Mutations in a nanobody against a plasmid stabilization system protein

The starting design was a 113-residue nanobody (VHH), modelled against a mostly helical patch of a plasmid stabilization system protein from Planctomycetota.

Target: MNYQVRVLAKARRDLESILRYIALKSPAGAARLLGRFQAEMKRLEREPYASAVAPEADEVGEEVRHALFRTRAGRTYRAIFVIVGEEVRILRVRGSGQPPVRDWELKE

Starting design: QVQLQESGGGLVQAGGSLRLSCAASGNTISNFVIGWYRQAPGKEREFVAAIDNIGITVYADSVKGRFTISRDNAKNTVYLQMNSLKPEDTAVYYCASIYDGYWGQGTQVTVSS

Co-folded model of the target and the binder:
Amino acid sequence: MNYQVRVLAKARRDLESILRYIALKSPAGAARLLGRFQAEMKRLEREPYASAVAPEADEVGEEVRHALFRTRAGRTYRAIFVIVGEEVRILRVRGSGQPPVRDWELKE
Amino acid sequence: QVQLQESGGGLVQAGGSLRLSCAASGNTISNFVIGWYRQAPGKEREFVAAIDNIGITVYADSVKGRFTISRDNAKNTVYLQMNSLKPEDTAVYYCASIYDGYWGQGTQVTVSS
């Protein structure tokens, strides 16, 4: 069964900000991270439940999960998502080590 | 399996324009990140530009403002519009899928002064 992955507006903006920051030093590195993000989105099309429940789930009271991605030399990032029917909705993207995303930050 | 084929290279005068195409076959690339790279004789391959499935783009500093990457998923094709070409843009240009590392065969771009 394949899921339809949708990157929502806040997650797109999060990712764009991360890539812009990386591209200041390494446009090639930003492109590699973008490729890793897309590879993880392809995995979520097939196996979204293989991703662990995210720490955010406790506050939100919902099954929020996160998928990890990184380049070899780079920081690890988290794509925070929910599964709704046959859709995987990517809500936010954060660097690892940042505080859990708050309930109101996951809306929309 | 995805096969990538570049086209649109050629000889052009400095200041001119070319549009490169990267046509994919074997499977859709609508959810792939596609990049352009180039290699001049005696130099290492360098990153030029990339585009993802939702339109996020990244450009090397040396081409920013002159080159535009775009995609047409209905045609399973990614484009590189190259304007204001300079002799230092002379290279073999390759398209690639960043995810699985598929590469095209390359197309020569030569910019004469």
């Amino acid at each position: 069964m394949n899921y339809q992955v949708r990157v929502l507006a806040k997650a797109r903006r999060d990712l764009e900000s991360i890539l812009r920051y990386i591209a200041l030093k390494s446009p090639a590195g930003a492109a590699r991270l973008l490729g890793r993000f897309q590879a993880e989105m392809k995995r979520l099309e097939r196996e979204p439940y293989a991703s662990a429940v995210a720490p955010e789930a406790d506050e939100v009271g919902e099954e929020v999960r996160h998928a990890l991605f990184r380049t070899r030399a780079g920081r690890t990032y988290r794509a925070i998502f929910v599964i709704v029917g046959e859709e995987v909705r990517i809500l936010r993207v954060r660097g690892s080590g940042q505080p859990p995303v708050r309930d109101w930050e996951l809306k929309e | 399996q995805v096969q990538l084929q570049e086209s649109g290279g050629g000889l052009v005068q400095a200041g001119g324009s070319l549009r490169l195409s990267c046509a994919a076959s074997g499977n859709t690339i609508s959810n792939f990140v596609i990049g352009w790279y180039r290699q001049a004789p005696g130099k290492e391959r360098e990153f030029v530009a990339a585009i993802d499935n939702i339109g996020i783009t990244v450009y090397a500093d040396s081409v920013k403002g002159r080159f535009t990457i775009s995609r047409d998923n209905a045609k399973n094709t990614v484009y590189l519009q190259m304007n204001s070409l300079k002799p230092e843009d002379t290279a073999v240009y390759y398209c690639a899928s960043i995810y699985d590392g598929y590469w095209g065969q390359g197309t020569q771009v030569t910019v004469s002064s």

Residues are numbered sequentially along each chain, without an antibody numbering scheme. All structures were computed, and each mutation's effect was inferred from the predicted interface rather than measured.

The binder's CDR1 lay against a target helix, with V33 on target L34, G35 and Q38, and binder N31 touching target K42 and making a backbone hydrogen bond to Q38. In CDR2, D52 rested on target L34, and I54 touched target V7 and made a backbone hydrogen bond to R12. Binder I56 lay among target R12, L15, E16 and L34. Binder V58 and framework F47 together covered target P27, A28, A30 and A31. In CDR3, I98 met target A31 and Y99 met target A39. This was the first working design, meaning the best so far, on which each trial was built and against which it was compared.

Trial 1. D52T and Y99R replaced the CDR2 aspartate on target L34 and the CDR3 tyrosine on target A39. The pair was predicted to be neutral for binding and was not kept. T52 stayed on L34, while R99 lay along target G35, R36 and A39, with its positive charge close to that of R36. Binder S30 and F32 gained backbone hydrogen bonds to target Q38, and binder N31 traded its own for a hydrogen bond to target K42. Charge repulsion may have offset the added contact, but the mutations' effects could not be separated.

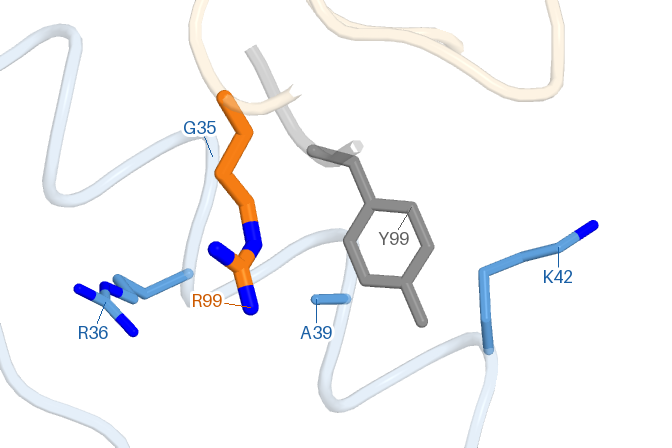
Y99R beside target G35, R36, A39 and K42, with the old side chain in gray, the new one in orange and target residues in blue. The close-ups each come from a single predicted structure, whose polar contacts are dashed; the description keeps to bonds found in a majority of the models.

Trial 2. Y59R changed a CDR2 tyrosine that only grazed target P27. According to the model, it likely enhanced binding, and it entered the working design. R59 was just as peripheral, but binder S30 and N53 gained backbone hydrogen bonds to target Q38, and binder I98 reached target R32. The benefit seemed indirect, perhaps a small change in how the loops settled.

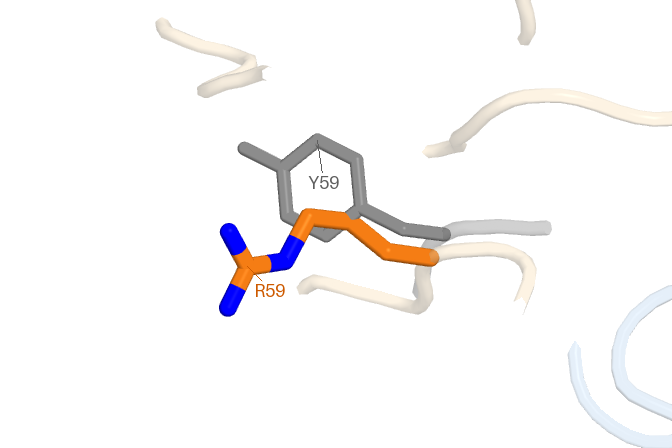
Y59R, with no target residue close enough to be drawn.

Trial 3. I56Q put an amide in place of the CDR2 isoleucine nestled among target R12, L15, E16 and L34. With it in place, predicted binding fell sharply, and it was dropped. The model could not place the variant with confidence. The leucines and the carbon stretches of R12 and E16 probably formed a greasy hollow that a polar side chain suited poorly.

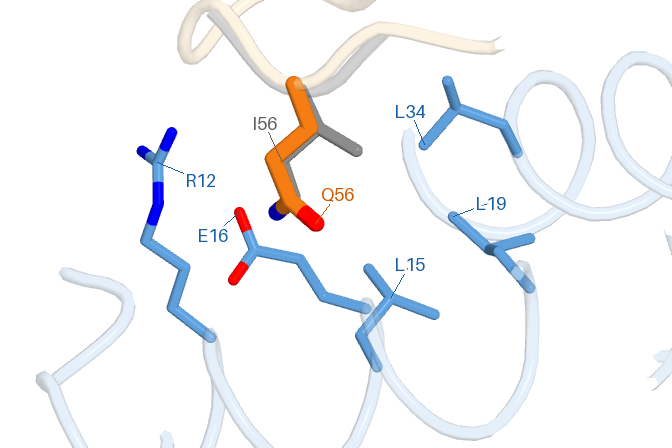
I56Q laid onto the earlier design's pose, with target R12, L15, E16, L19 and L34.

Trial 4. V33T exchanged a methyl for a hydroxyl on the CDR1 residue touching target L34, G35 and Q38. Under V33T, modelled binding was better, and the mutation was carried forward. T33 still lay against L34 and G35 and now hydrogen-bonded to Q38, through side-chain as well as backbone bonding. Threonine, nearly the shape of valine, apparently preserved the fit while giving the glutamine a polar partner.

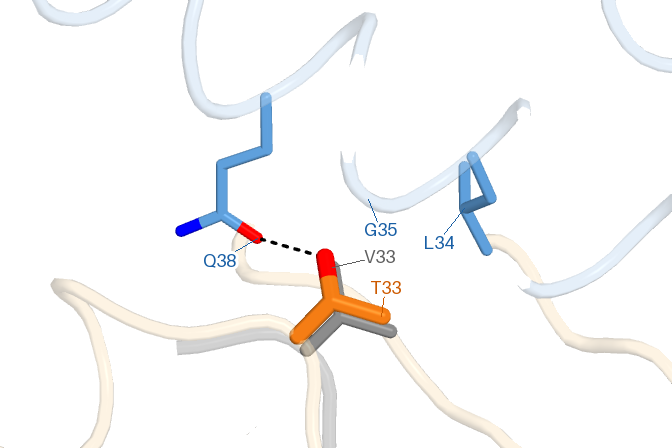
V33T with target L34, G35 and Q38.

Trial 5. I98V and Y99F trimmed neighboring CDR3 residues. I98 had touched target A31 and R32, and Y99 by now lay along target G35, R36 and A39. The variant was expected to bind far more loosely and was set aside. No reliable pose emerged. Losing a carbon at 98 could have loosened the packing, or the hydroxyl at 99 could have mattered; the trial did not distinguish them.

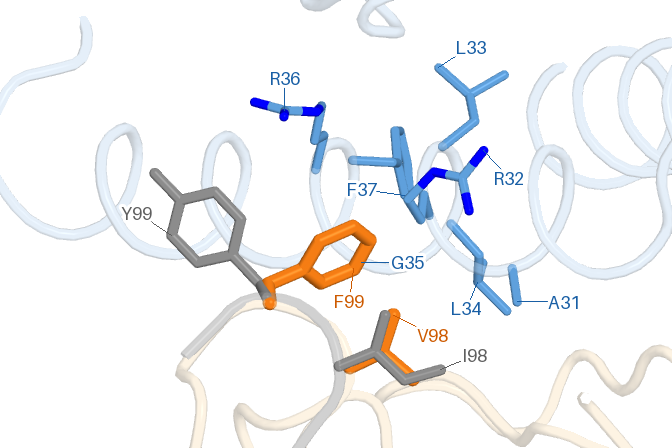
I98V and Y99F laid onto the earlier design's pose, with target residues A31 through F37.

Trial 6. N53T altered the CDR2 asparagine that rested on target Q38 and shared a backbone hydrogen bond with it. I read the prediction as a large loss for binding, and N53 stayed. T53 still touched Q38 but lacked the bond. Binder S30 also lost its bond to Q38, binder N31 lost its bond to target K42, and binder T33 came off target L34. Branching next to the backbone may have disturbed this loop and the adjacent CDR1.

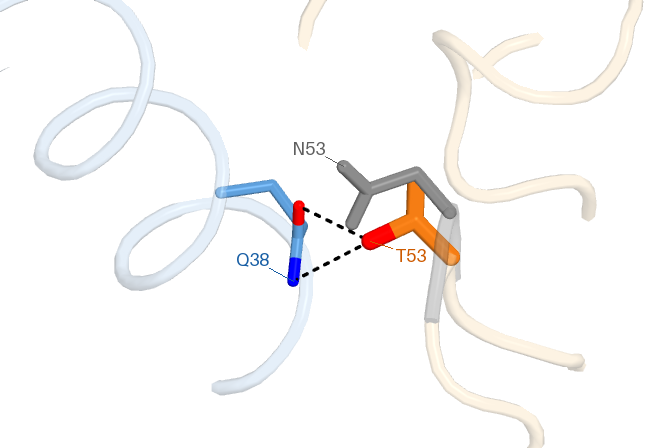
N53T beside target Q38.

Trial 7. R59P and Y99F changed the CDR2 arginine at the fringe of target P27 and the CDR3 tyrosine on target G35, R36 and A39. The combination was predicted to be strongly unfavorable for binding and was discarded. The binder took a different pose, with P59 still skimming P27 but F99 moved to target L15, E16, L34 and F37. Proline may have strained the backbone, or phenylalanine may have favored the leucine patch. Y99F had now featured in two poor variants, though never alone.

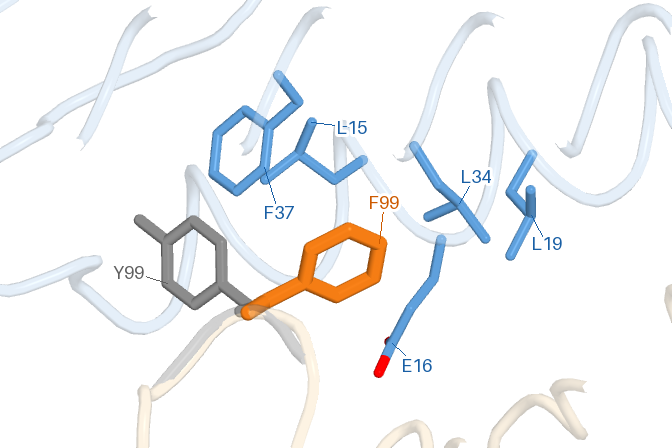
Y99F with the old binder laid onto the new pose, beside target L15, E16, L19, L34 and F37.

Trial 8. N53Q lengthened by one carbon the binder residue that lay on target Q38 and made a backbone hydrogen bond to it. From what the model said, this likely diminished binding, and it was not retained. Q53 still touched Q38, with a side-chain hydrogen bond replacing the backbone one. Keeping the amide may explain why it fared less badly than threonine, but asparagine's shorter reach seemed to fit better.

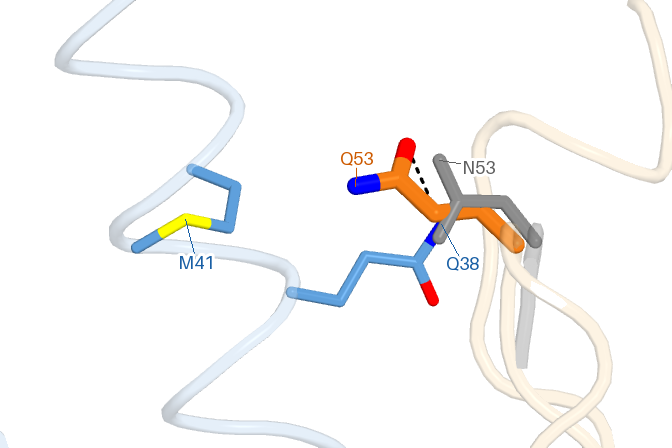
N53Q with target Q38 and M41.

Trial 9. Y99I, made alone, replaced the CDR3 ring that covered target G35, R36 and A39. With isoleucine there, computed binding dropped steeply, so the working design was unchanged. The pose shifted, bringing I99 against target R12, L15, E16 and F37, much of it the patch that binder I56 had occupied. As with F99 in trial 7, a sizeable, wholly nonpolar side chain may have encouraged a competing, poorer arrangement.

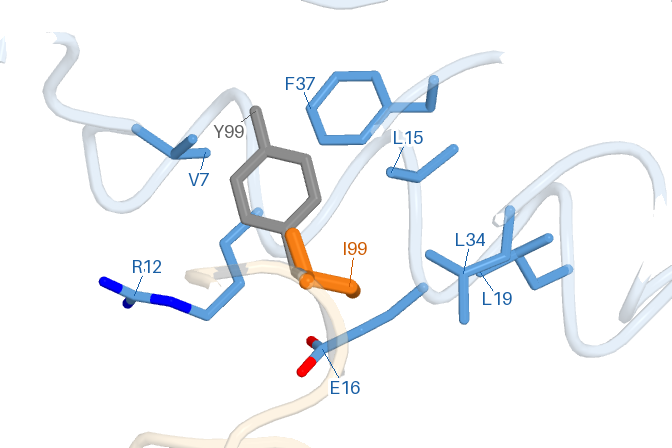
Y99I with the old binder laid onto the new pose, beside target V7, R12, L15, E16, L19, L34 and F37.

Trial 10. D52T, this time by itself, removed the charge from the CDR2 residue on target L34. Under this mutation, predicted binding was much worse, and D52 was retained. The variant had no dependable placement. Its contact with a leucine did not explain the need for aspartate. The same mutation had been tolerated in trial 1, so its effect apparently depended on context, whether Y99R there or Y59R and V33T here.

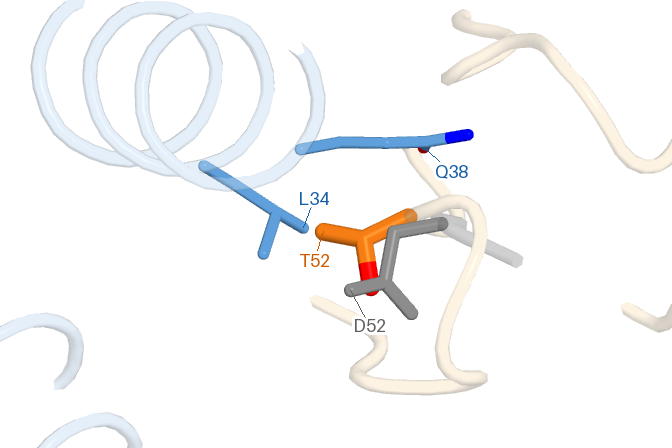
D52T laid onto the earlier design's pose, with target L34 and Q38.

Trial 11. N53H introduced a ring where the binder's asparagine touched target Q38 and formed a backbone hydrogen bond with it. The resulting binder was predicted to hold the target much more loosely and was not adopted. It sat in another pose, where H53 made no consistent target contact. Branched, longer and ring-shaped replacements had all fallen short, suggesting a spot closely matched to asparagine's geometry.

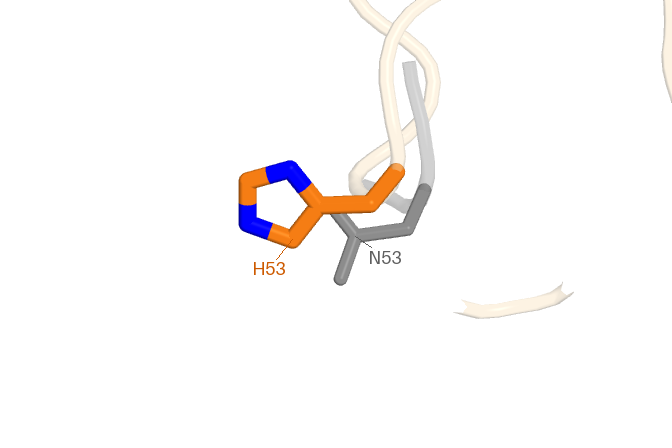
N53H with the old binder laid onto the new pose and no target residue close enough to be drawn.

Trial 12. I56T placed a smaller, hydroxyl-bearing residue at the binder position enclosed by target R12, L15, E16 and L34. As I saw it, the modelled result was a heavy loss for binding, and I56 remained. The binder moved, leaving T56 only brushing target R20. Threonine kept isoleucine's branching yet fared poorly, like glutamine, which pointed to nonpolar bulk as the requirement.

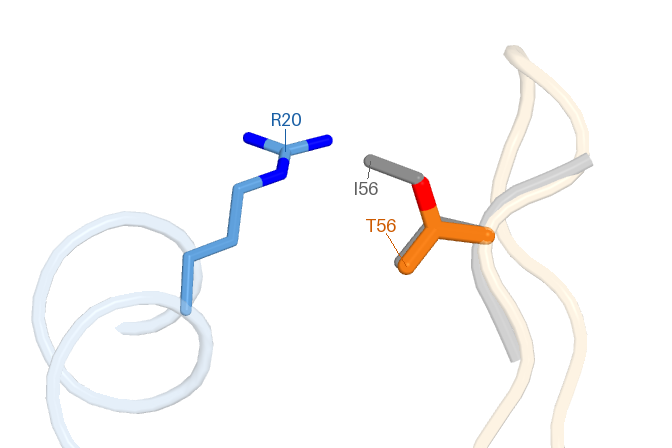
I56T with the old binder laid onto the new pose, near target R20.

Trial 13. V58I added a carbon to the CDR2 valine on target P27 and A30. It was computed to be neutral for binding and was not carried forward. I58 kept those contacts and extended to target A31 and L34. This nonpolar surface apparently had room for either residue, and touching more of it brought no clear benefit.

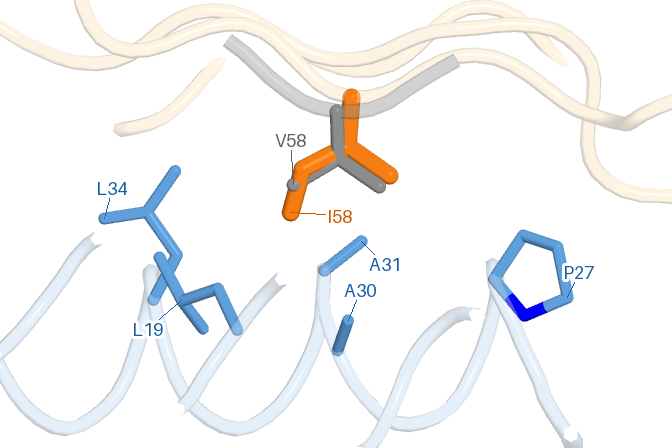
V58I with target L19, P27, A30, A31 and L34.

Trial 14. F32I removed an aromatic ring from CDR1, at a position making only glancing contact with target Q38. The model indicated that it likely diminished binding greatly, and it was left out. I32 was equally marginal, but binder S30 and N53 lost their backbone hydrogen bonds to Q38. The ring probably helped support the loops that met this glutamine.

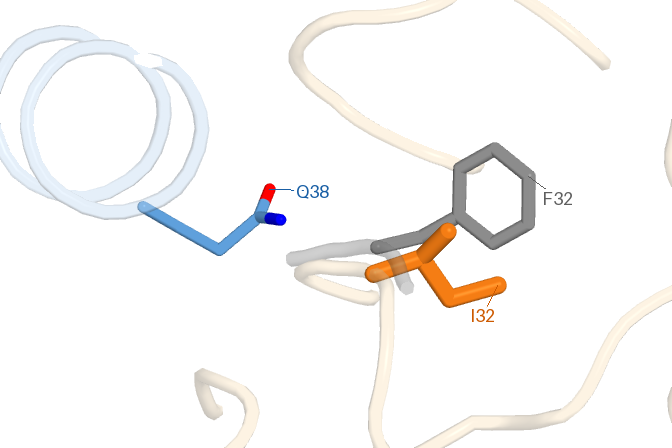
F32I beside target Q38.

Trial 15. A50V enlarged a CDR2 alanine that lay just within reach of target A31. With valine in place, expected binding fell a long way, and the alanine was kept. The model found no convincing pose. The extra methyl groups may have crowded the target helix or the binder's own neighboring side chains.

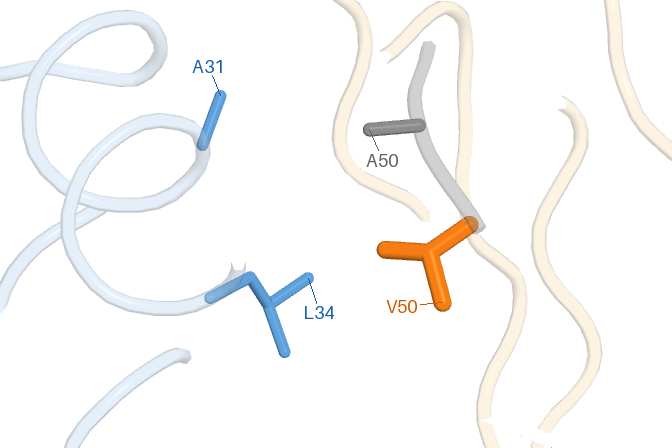
A50V with target A31 and L34.

Trial 16. G55D and Y99V changed a CDR2 glycine at the edge of target R12 and the CDR3 tyrosine along target G35, R36 and A39. Under the pair, predicted binding was better, and both joined the working design. V99 lay on G35 and R36, no longer reaching A39, while D55 scarcely met R12. Binder N31 and N53 lost backbone hydrogen bonds to target Q38, so the contacts did not explain the gain. Aspartate may have felt the arginine's charge at a distance, and valine may have been small enough to avoid the shift seen with isoleucine, but neither was tested alone.

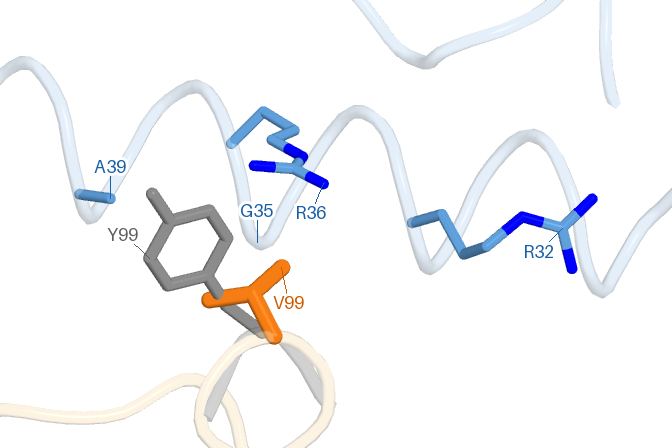
Y99V with target R32, G35, R36 and A39.

Trial 17. F32Y added a hydroxyl to the CDR1 phenylalanine, which now had a backbone hydrogen bond to target Q38. The variant was predicted to bind about as before, and F32 stayed. Y32 only grazed Q38, without that bond. Set beside F32I, this suggested that the aromatic ring mattered more than the direct contact.

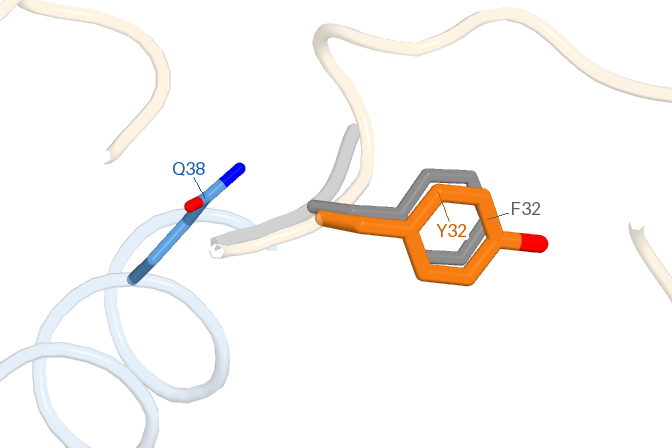
F32Y beside target Q38.

The best design overall came from trial 16 and carried V33T, G55D, Y59R and Y99V. It had a confidently modelled interface and was predicted to bind far better than the starting design.

Final design: QVQLQESGGGLVQAGGSLRLSCAASGNTISNFTIGWYRQAPGKEREFVAAIDNIDITVRADSVKGRFTISRDNAKNTVYLQMNSLKPEDTAVYYCASIVDGYWGQGTQVTVSS

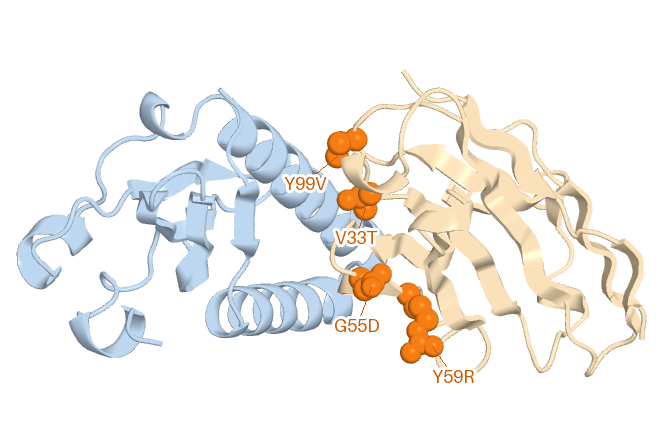
The whole final complex, with the target in pale blue, the binder in pale orange and the side chains that differ from the start as orange spheres.

Against this target, the predictions favored nonpolar packing around L34 together with hydrogen bonding around Q38. Binder 56 needed nonpolar bulk, here isoleucine, against target R12, E16 and L34, with binder I54 alongside on target V7 and R12. Binder F47, I98 and either valine or isoleucine at 58 covered the stretch from target P27 to R32. Target Q38 was best served by threonine at binder 33 and asparagine at 53, helped by backbone bonds involving binder S30 and F32, while binder N31 bonded to target K42.

Behind those contacts, the predictions favored an aromatic ring at binder 32, a small residue at 50, aspartate at 52 and arginine at 59. Valine at binder 99, on target G35 and R36, was supported only in company with aspartate at 55. The choices to avoid were polar residues at 56, added bulk at 50, isoleucine at 32, the tested replacements for N53, and D52T alone. So were isoleucine at 99 and, less certainly, phenylalanine there, each seen in poorer poses that brought CDR3 onto the patch around target L15.